Biochemist: What are we designing against, and where does the binder sit?

Structural biologist: The target is a DUF4398 domain-containing protein from Methylococcaceae, possibly just one domain of it. The binding effects we discuss, like the structures, are computed predictions; nobody has measured them at the bench.

Target: MFTAKTLLRLGLSAALTSLLFLMGCASAPPTDLLSQAELAIQNAERAGTSQYEPELLSSARTKLNRAHKRVDDDENEEARRMAEEAIAEANLANAKAAAAREANQTDEMKKAIEALKQETSRQSEGH

The site is helical, running from Ile87 to Ser124. It mixes small alanines, greasy residues such as Leu92, Met109 and Ile113, and charged ones such as Arg101, Glu102, Lys110 and Lys117. The binder is a 64-residue minibinder that meets it with two helices.

Starting binder: SKERAERILRELEEILQGQEDFPEEQKEVLASDGPNLQERLQELVAKSQRKEEKNAREIERILA

Predicted complex (target, then binder):
Amino acid sequence: MFTAKTLLRLGLSAALTSLLFLMGCASAPPTDLLSQAELAIQNAERAGTSQYEPELLSSARTKLNRAHKRVDDDENEEARRMAEEAIAEANLANAKAAAAREANQTDEMKKAIEALKQETSRQSEGH
Amino acid sequence: SKERAERILRELEEILQGQEDFPEEQKEVLASDGPNLQERLQELVAKSQRKEEKNAREIERILA
């Protein structure tokens, strides 16, 4: 015959066991972050980031490689941190490359406009 | 031909002005820090891509 105290203790024990199981999953390999880092690096590479920010993009890939090694060594919290850093560096490299590309396009447009202005002036002076 | 060249110059300068308005936003985002930095960086890239595509189409139209 189960008493109310016995049923309460069984229920509390099951809740504690479930909570411990959930906390254990927090130490799992950071698979989603590793995938996000790879995608961020690939997106930056497809956008041409290697032309404008090759060193920062290379640093991001190096950190991703180190994150995979941390997983191999069962250092999942360090792997998570390195994957987060790789994502951040890839996104920053992509954004800096986009800004540098736009600045370059602006400079090329200014040169083209100036050349057109000089050509128009020569035609007017030539009569 | 002179009227065409002057119209092309005016339209190109208008596009150039739009590009110069964008660099201050870029500097602010690139210098910023905060919990939404990654989203802001991604939005900056997307905005830059849309602007580049729009400018390419407009330049092609101007020179056609």
């Amino acid at each position: 015959m189960f008493t109310a105290k016995t049923l309460l203790r069984l229920g509390l024990s099951a809740a504690l066991t479930s909570l411990l199981f959930l906390m254990g999953c927090a130490s799992a390999p950071p698979t989603d972050l590793l995938s996000q880092a790879e995608l961020a690096i690939q997106n930056a590479e497809r956008a041409g980031t290697s032309q404008y920010e090759p060193e920062l993009l290379s640093s991001a890939r190096t950190k991703l490689n180190r994150a995979h090694k941390r997983v191999d060594d069962d250092e999942n919290e360090e792997a998570r941190r390195m994957a987060e850093e790789a994502i951040a560096e890839a996104n920053l490299a992509n954004a800096k490359a986009a800004a540098a590309r736009e600045a370059n396009q602006t400079d090329e447009m200014k040169k083209a406009i100036e050349a057109l202005k000089q050509e128009t002036s020569r035609q007017s002076e030539g009569h | 031909s002179k009227e065409r060249a002057e119209r092309i110059l005016r339209e190109l300068e208008e596009i150039l002005q739009g590009q110069e308005d964008f660099p201050e936003e870029q500097k602010e985002v690139l210098a910023s820090d905060g919990p939404n930095l990654q989203e802001r960086l991604q939005e900056l890239v997307a905005k830059s891509q849309r602007k580049e595509e729009k400018n390419a189409r407009e330049i092609e139209r101007i020179l056609a």

Biochemist: Take the first variant: methionine in place of the binder's Leu30, together with isoleucine in place of its Leu41. Leu30 lies against target Ala95 and Lys96, and Leu41 against Asn91, Leu92 and Ala95. Is binding to the target preserved?

Structural biologist: No, it is predicted to be much reduced. The model no longer settles on a defined complex, so there are no new contacts to read. Both swaps keep a greasy side chain but change its shape, which may matter here; the pair can't say which one does the harm.

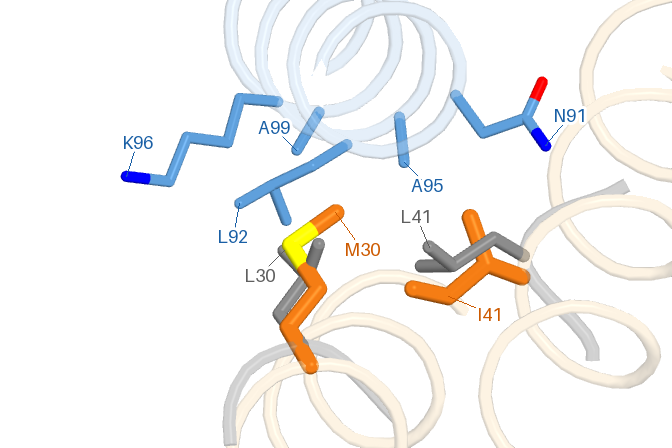
Methionine in place of Leu30 and isoleucine in place of Leu41, near target Asn91, Leu92, Ala95, Lys96 and Ala99; the old side chains are gray, the new ones orange and the target's residues blue. These views use one predicted model apiece and draw its polar contacts as dashes; the text counts only contacts that most of the models share.

Biochemist: Next, asparagine in place of Gln38, on helix 2. The glutamine rests on target Ala88 and hydrogen-bonds to Asn91. Which way does affinity shift?

Structural biologist: Upward; affinity likely rises, and this variant becomes the running best. Asn38 keeps the hydrogen bond to Asn91 but gives up Ala88, while the binder's Gln42 now also rests on Asn91. Perhaps the shorter amide suits this spot better.

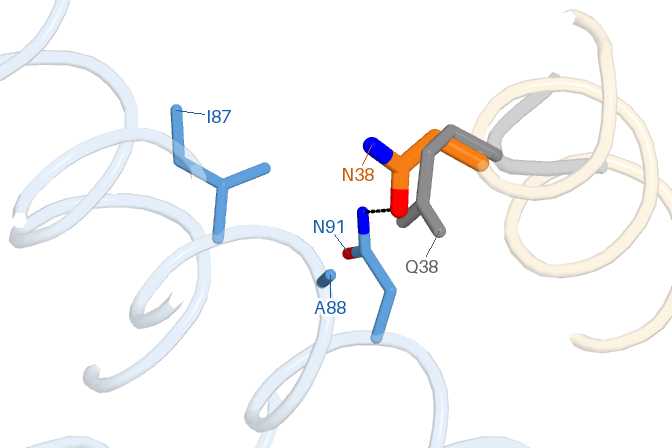
Asparagine in place of Gln38, near target Ile87, Ala88 and Asn91.

Biochemist: On that background, try valine in place of Leu12 and alanine in place of Val45. Leu12 touches target Ile113, and Val45 covers Asn94 and Ala95. Does this improve on the running best?

Structural biologist: No, predicted binding declines sharply, and the complex again loses its defined arrangement. Both swaps trim greasy bulk, one on each helix, so lost packing is a fair guess. How the blame divides is unknown.

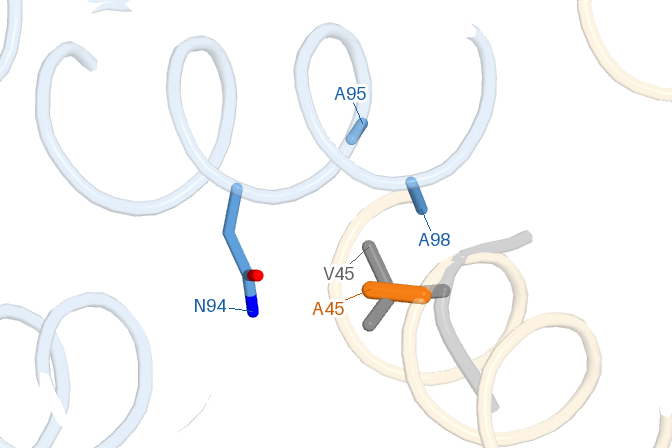
Alanine in place of Val45, near target Asn94, Ala95 and Ala98.

Biochemist: Now glutamate in place of Gln26. The glutamine sits against target Ala99 and hydrogen-bonds to Glu102. Is binding preserved?

Structural biologist: No, it's reduced, by the prediction. Glu26 still sits against Ala99, but its negative charge now lies close to Glu102, also negative. That repulsion is the likely cost, and a salt bridge gained between the binder's Glu20 and target Lys110 doesn't make up for it.

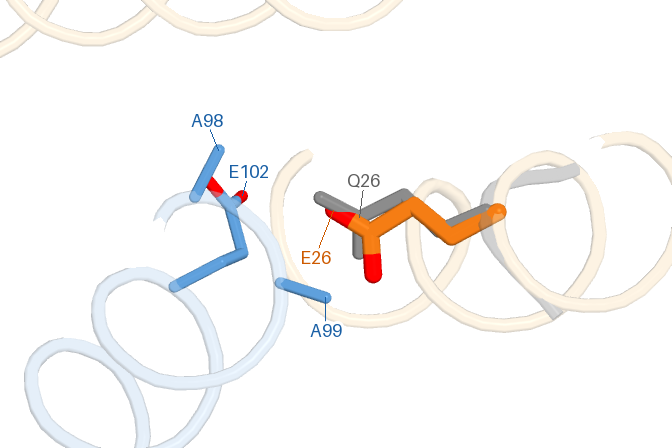
Glutamate in place of Gln26, near target Ala98, Ala99 and Glu102.

Biochemist: Then proline in place of Gln19, with aspartate in place of Glu52. In the running best, Gln19 only grazes target Glu102 and Thr106, while Glu52 forms a salt bridge with Arg101. Which direction?

Structural biologist: Downward, and steeply; affinity likely drops, with no dependable pose left. Proline fits poorly inside a helix, so it is a natural suspect, but the two swaps came together and this variant can't separate them.

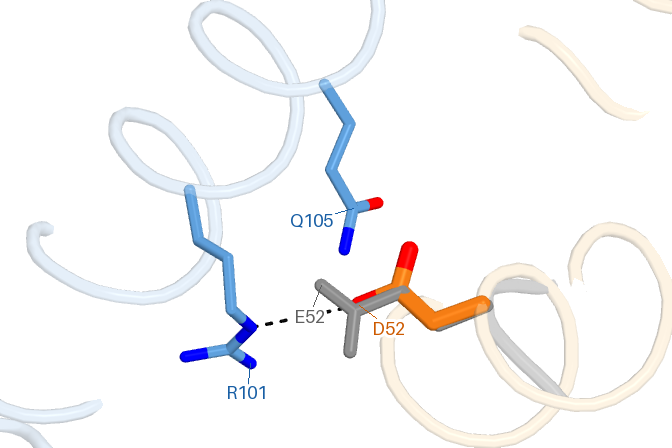
Aspartate in place of Glu52, near target Arg101 and Gln105.

Biochemist: What about histidine in place of Leu9? That leucine packs against target Ile113, Leu116 and Lys117. Does it beat the running best?

Structural biologist: No, binding is predicted to decline severely, and the model can't place the complex with confidence. This swap stands alone, so the loss belongs to it. Histidine is more polar than leucine, a likely mismatch for a spot beside Ile113 and Leu116.

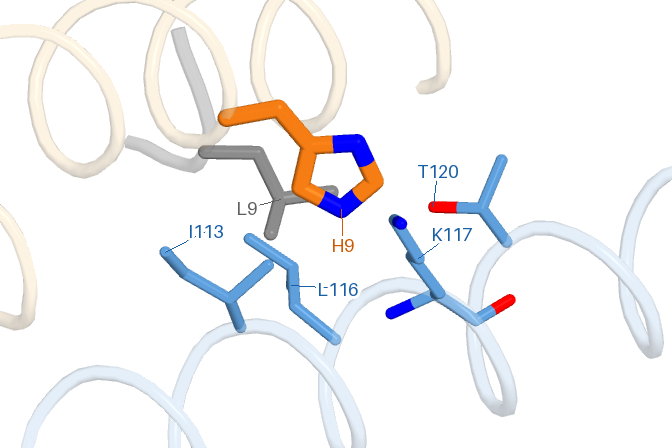
Histidine in place of Leu9, near target Ile113, Leu116, Lys117 and Thr120.

Biochemist: Next, leucine in place of Pro23 and asparagine in place of Gln26. Pro23 has no steady contact with the target; Gln26 has the Ala99 and Glu102 contacts we mentioned. Is binding preserved?

Structural biologist: Preserved and improved, by the prediction, so both swaps are carried forward in the new running best. Leu23 now packs against Glu102, Ala103 and Thr106. Asn26 keeps Ala99 but loses the hydrogen bond to Glu102, which Gln19 now makes instead. The new greasy contact probably helps, though the two swaps aren't tested apart.

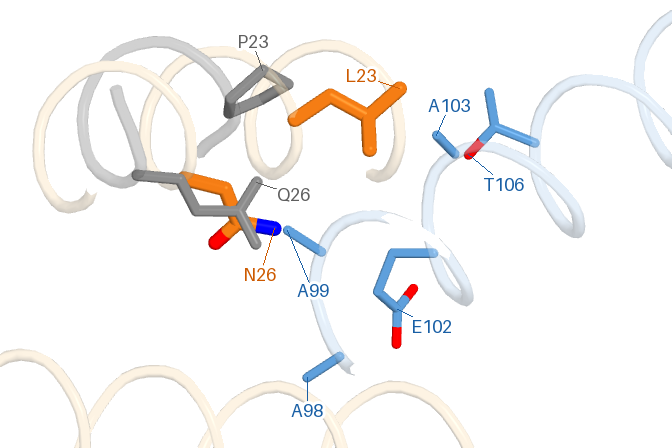
Leucine in place of Pro23 and asparagine in place of Gln26, near target Ala98, Ala99, Glu102, Ala103 and Thr106.

Biochemist: From there, arginine in place of Lys2 and glutamine in place of Glu20. Lys2 just brushes target Ser124, while Glu20 packs on Lys110 and forms a salt bridge with it. Which way does affinity move?

Structural biologist: Neither direction; affinity is likely unchanged, and the running best stands. Arg2 settles more firmly on Ser124, but Gln20 loses Lys110 and only grazes Thr106. A gain and a loss may offset each other, or neither may count for much.

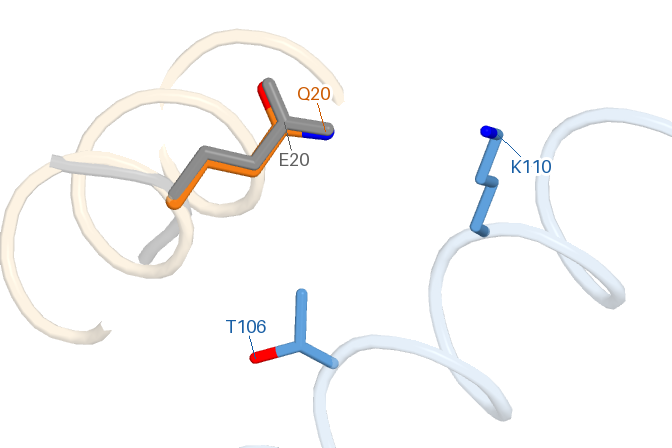
Glutamine in place of Glu20, near target Thr106 and Lys110.

Biochemist: Back to position 41: phenylalanine in place of Leu41, which still covers target Asn91, Leu92 and Ala95. Is that better than the running best?

Structural biologist: No, predicted binding is on a par. Phe41 covers the same three residues, so the site seems to have room for a larger, aromatic side chain without rewarding it. The leucine stays.

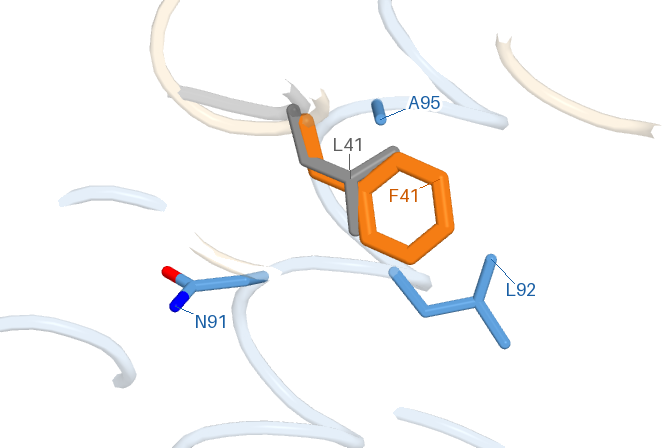
Phenylalanine in place of Leu41, near target Asn91, Leu92 and Ala95.

Biochemist: Now arginine in place of Gln19. In the running best, Gln19 hydrogen-bonds to target Glu102 and Thr106 and packs on Thr106. Is binding preserved?

Structural biologist: Yes, essentially preserved in the prediction, but not improved, so it isn't kept. Arg19 forms a salt bridge with Glu102 and reaches Gln105 as well as Thr106. Meanwhile, the binder's Leu44 and Ser48 lose contacts with Ala95 and Glu102, which may cancel what the positive charge brings.

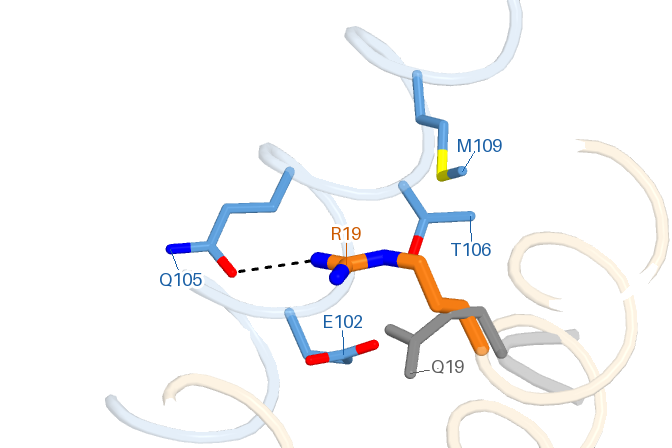
Arginine in place of Gln19, near target Glu102, Gln105, Thr106 and Met109.

Biochemist: And phenylalanine in place of Glu20, the residue paired with target Lys110? Which direction?

Structural biologist: Neither; affinity is likely unchanged, and the glutamate stays. Phe20 gives up the salt bridge and rests on Thr106 instead, and the binder's Glu13 loses its packing on Ile113. Since glutamine at 20 was also tolerated, alongside the Lys2 swap, the Lys110 salt bridge doesn't look decisive.

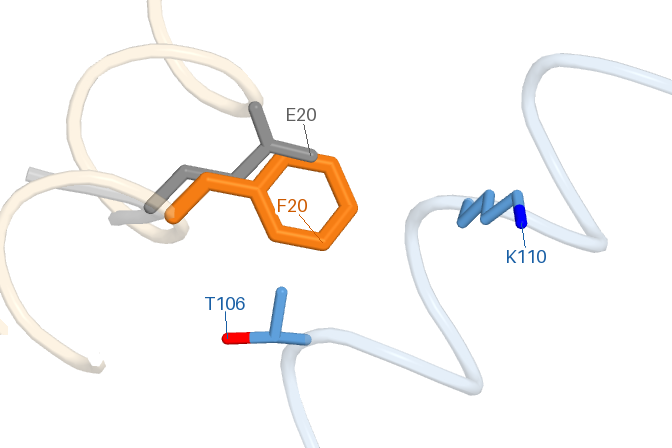
Phenylalanine in place of Glu20, near target Thr106 and Lys110.

Biochemist: Next, histidine in place of Gln19 with serine in place of Glu52. Gln19 has the contacts we just covered; Glu52 pairs with target Arg101 and packs on Glu102 and Gln105, though its charge sits near that of Glu102. Does this improve on the running best?

Structural biologist: No, binding is predicted to decline. His19 still hydrogen-bonds to Glu102 and packs on it and Thr106, but Ser52 merely skims Gln105. Serine has no charge to offer Arg101, so that lost salt bridge may contribute; the pairing leaves it unproven.

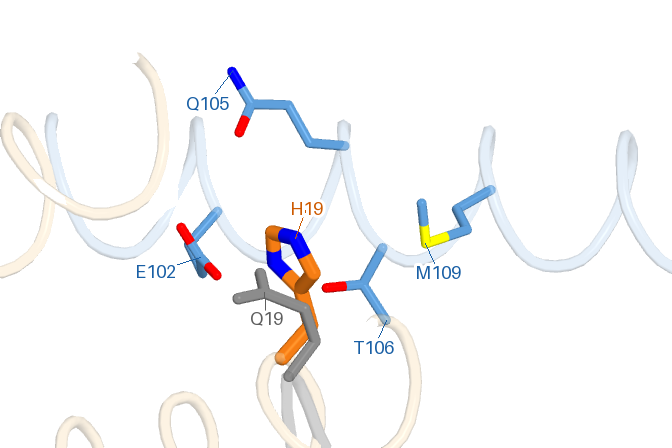
Histidine in place of Gln19, near target Glu102, Gln105, Thr106 and Met109.

Biochemist: Consider isoleucine in place of Leu44, which packs on target Ala95. Is binding preserved?

Structural biologist: No, it's reduced in the prediction. Ile44 scarcely meets Ala95, and Gln19, Glu20 and Ser48 each lose a packing contact elsewhere. The two side chains are equally greasy, so the different branching is the likelier problem.

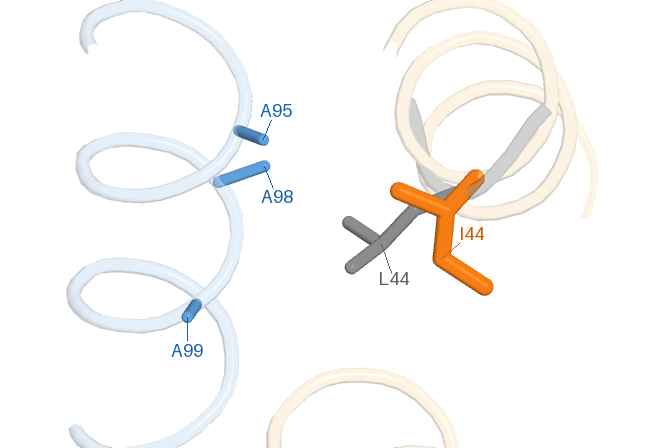
Isoleucine in place of Leu44, near target Ala95, Ala98 and Ala99.

Biochemist: Then isoleucine in place of Leu41 by itself, in the running best. Leu41 has the same three neighbours as before. Which way?

Structural biologist: Downward, by a lot; affinity likely drops. Ile41 keeps Asn91 and Leu92 but loses Ala95, and Asn38 loses its hydrogen bond to Asn91. Phenylalanine was tolerated here, so shape seems to matter more than greasiness alone. It also shows that this swap is harmful without the Leu30 change.

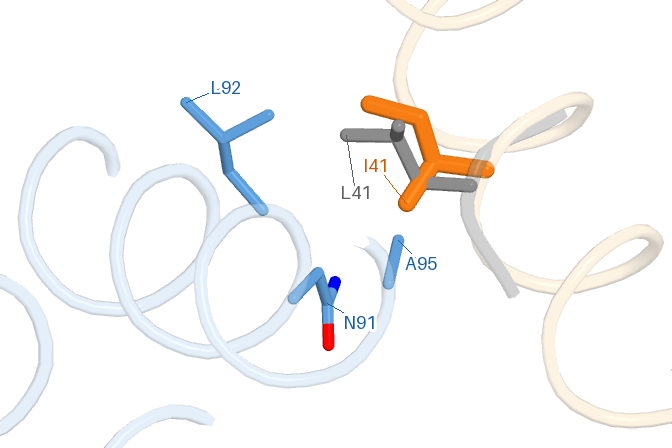
Isoleucine in place of Leu41, near target Asn91, Leu92 and Ala95.

Biochemist: How about alanine in place of Gln42, which packs on target Asn91? Is it an improvement?

Structural biologist: No, predicted binding declines. Ala42 has no steady contact with the target. The simplest reading is that the short side chain gives up the packing on Asn91.

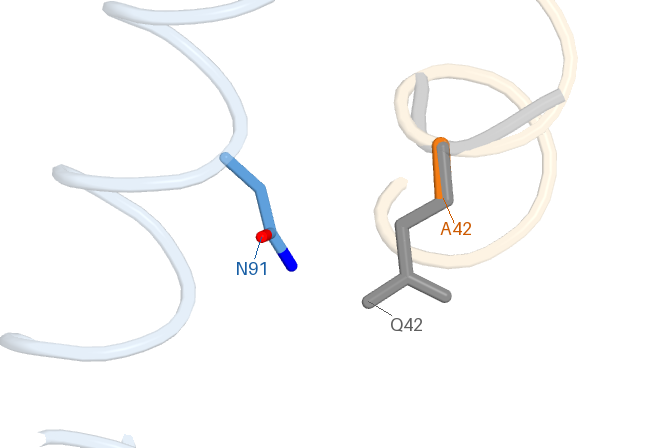
Alanine in place of Gln42, near target Asn91.

Biochemist: And aspartate in place of Glu52 with phenylalanine in place of Ile59? Glu52 has its Arg101 salt bridge and packing; Ile59 only brushes target Met109. Is binding preserved?

Structural biologist: Yes, essentially preserved, by the prediction, though with no gain to carry forward. Asp52 loses the Arg101 salt bridge and stays near Glu102's like charge, while Phe59 now packs on Met109. The larger aromatic may compensate for the shorter acid.

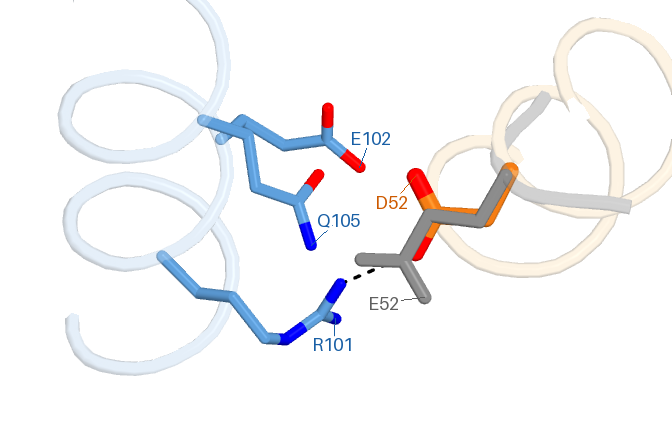
Aspartate in place of Glu52, near target Arg101, Glu102 and Gln105.

Biochemist: So where does the running best end up?

Structural biologist: With three swaps from the start: asparagine at 38, leucine at 23 and asparagine at 26. It is predicted to bind far better than the starting design, with a confident interface.

Final binder: SKERAERILRELEEILQGQEDFLEENKEVLASDGPNLNERLQELVAKSQRKEEKNAREIERILA

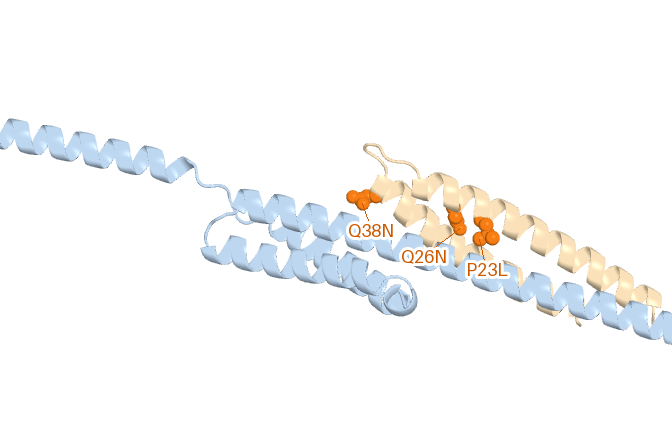
The whole final complex, with the target in pale blue, the binder in pale orange and the side chains that differ from the start as orange spheres.

Biochemist: What does this target want from a binder, then?

Structural biologist: The predictions favor a greasy core along both helices. Leu9 belongs against Ile113 and Leu116, and histidine there is costly. Leu41 and Leu44 serve the stretch around Ala95: keep leucine at both, accept phenylalanine at 41, and avoid isoleucine at either. Leu12, Val45 and Leu30 also pack on the target, but they were changed only in pairs, so their separate worth stays open.

Around Asn91, asparagine at 38 and glutamine at 42 are favored; alanine at 42 is not. Near Glu102, avoid an acid at 26. Asparagine there does well together with leucine at 23, though the credit is shared. Position 19 takes glutamine or arginine, while proline and histidine appear only in losing pairs. Position 20 is forgiving. At 52, an acid that can pair with Arg101 is a sensible default, but its importance is unsettled.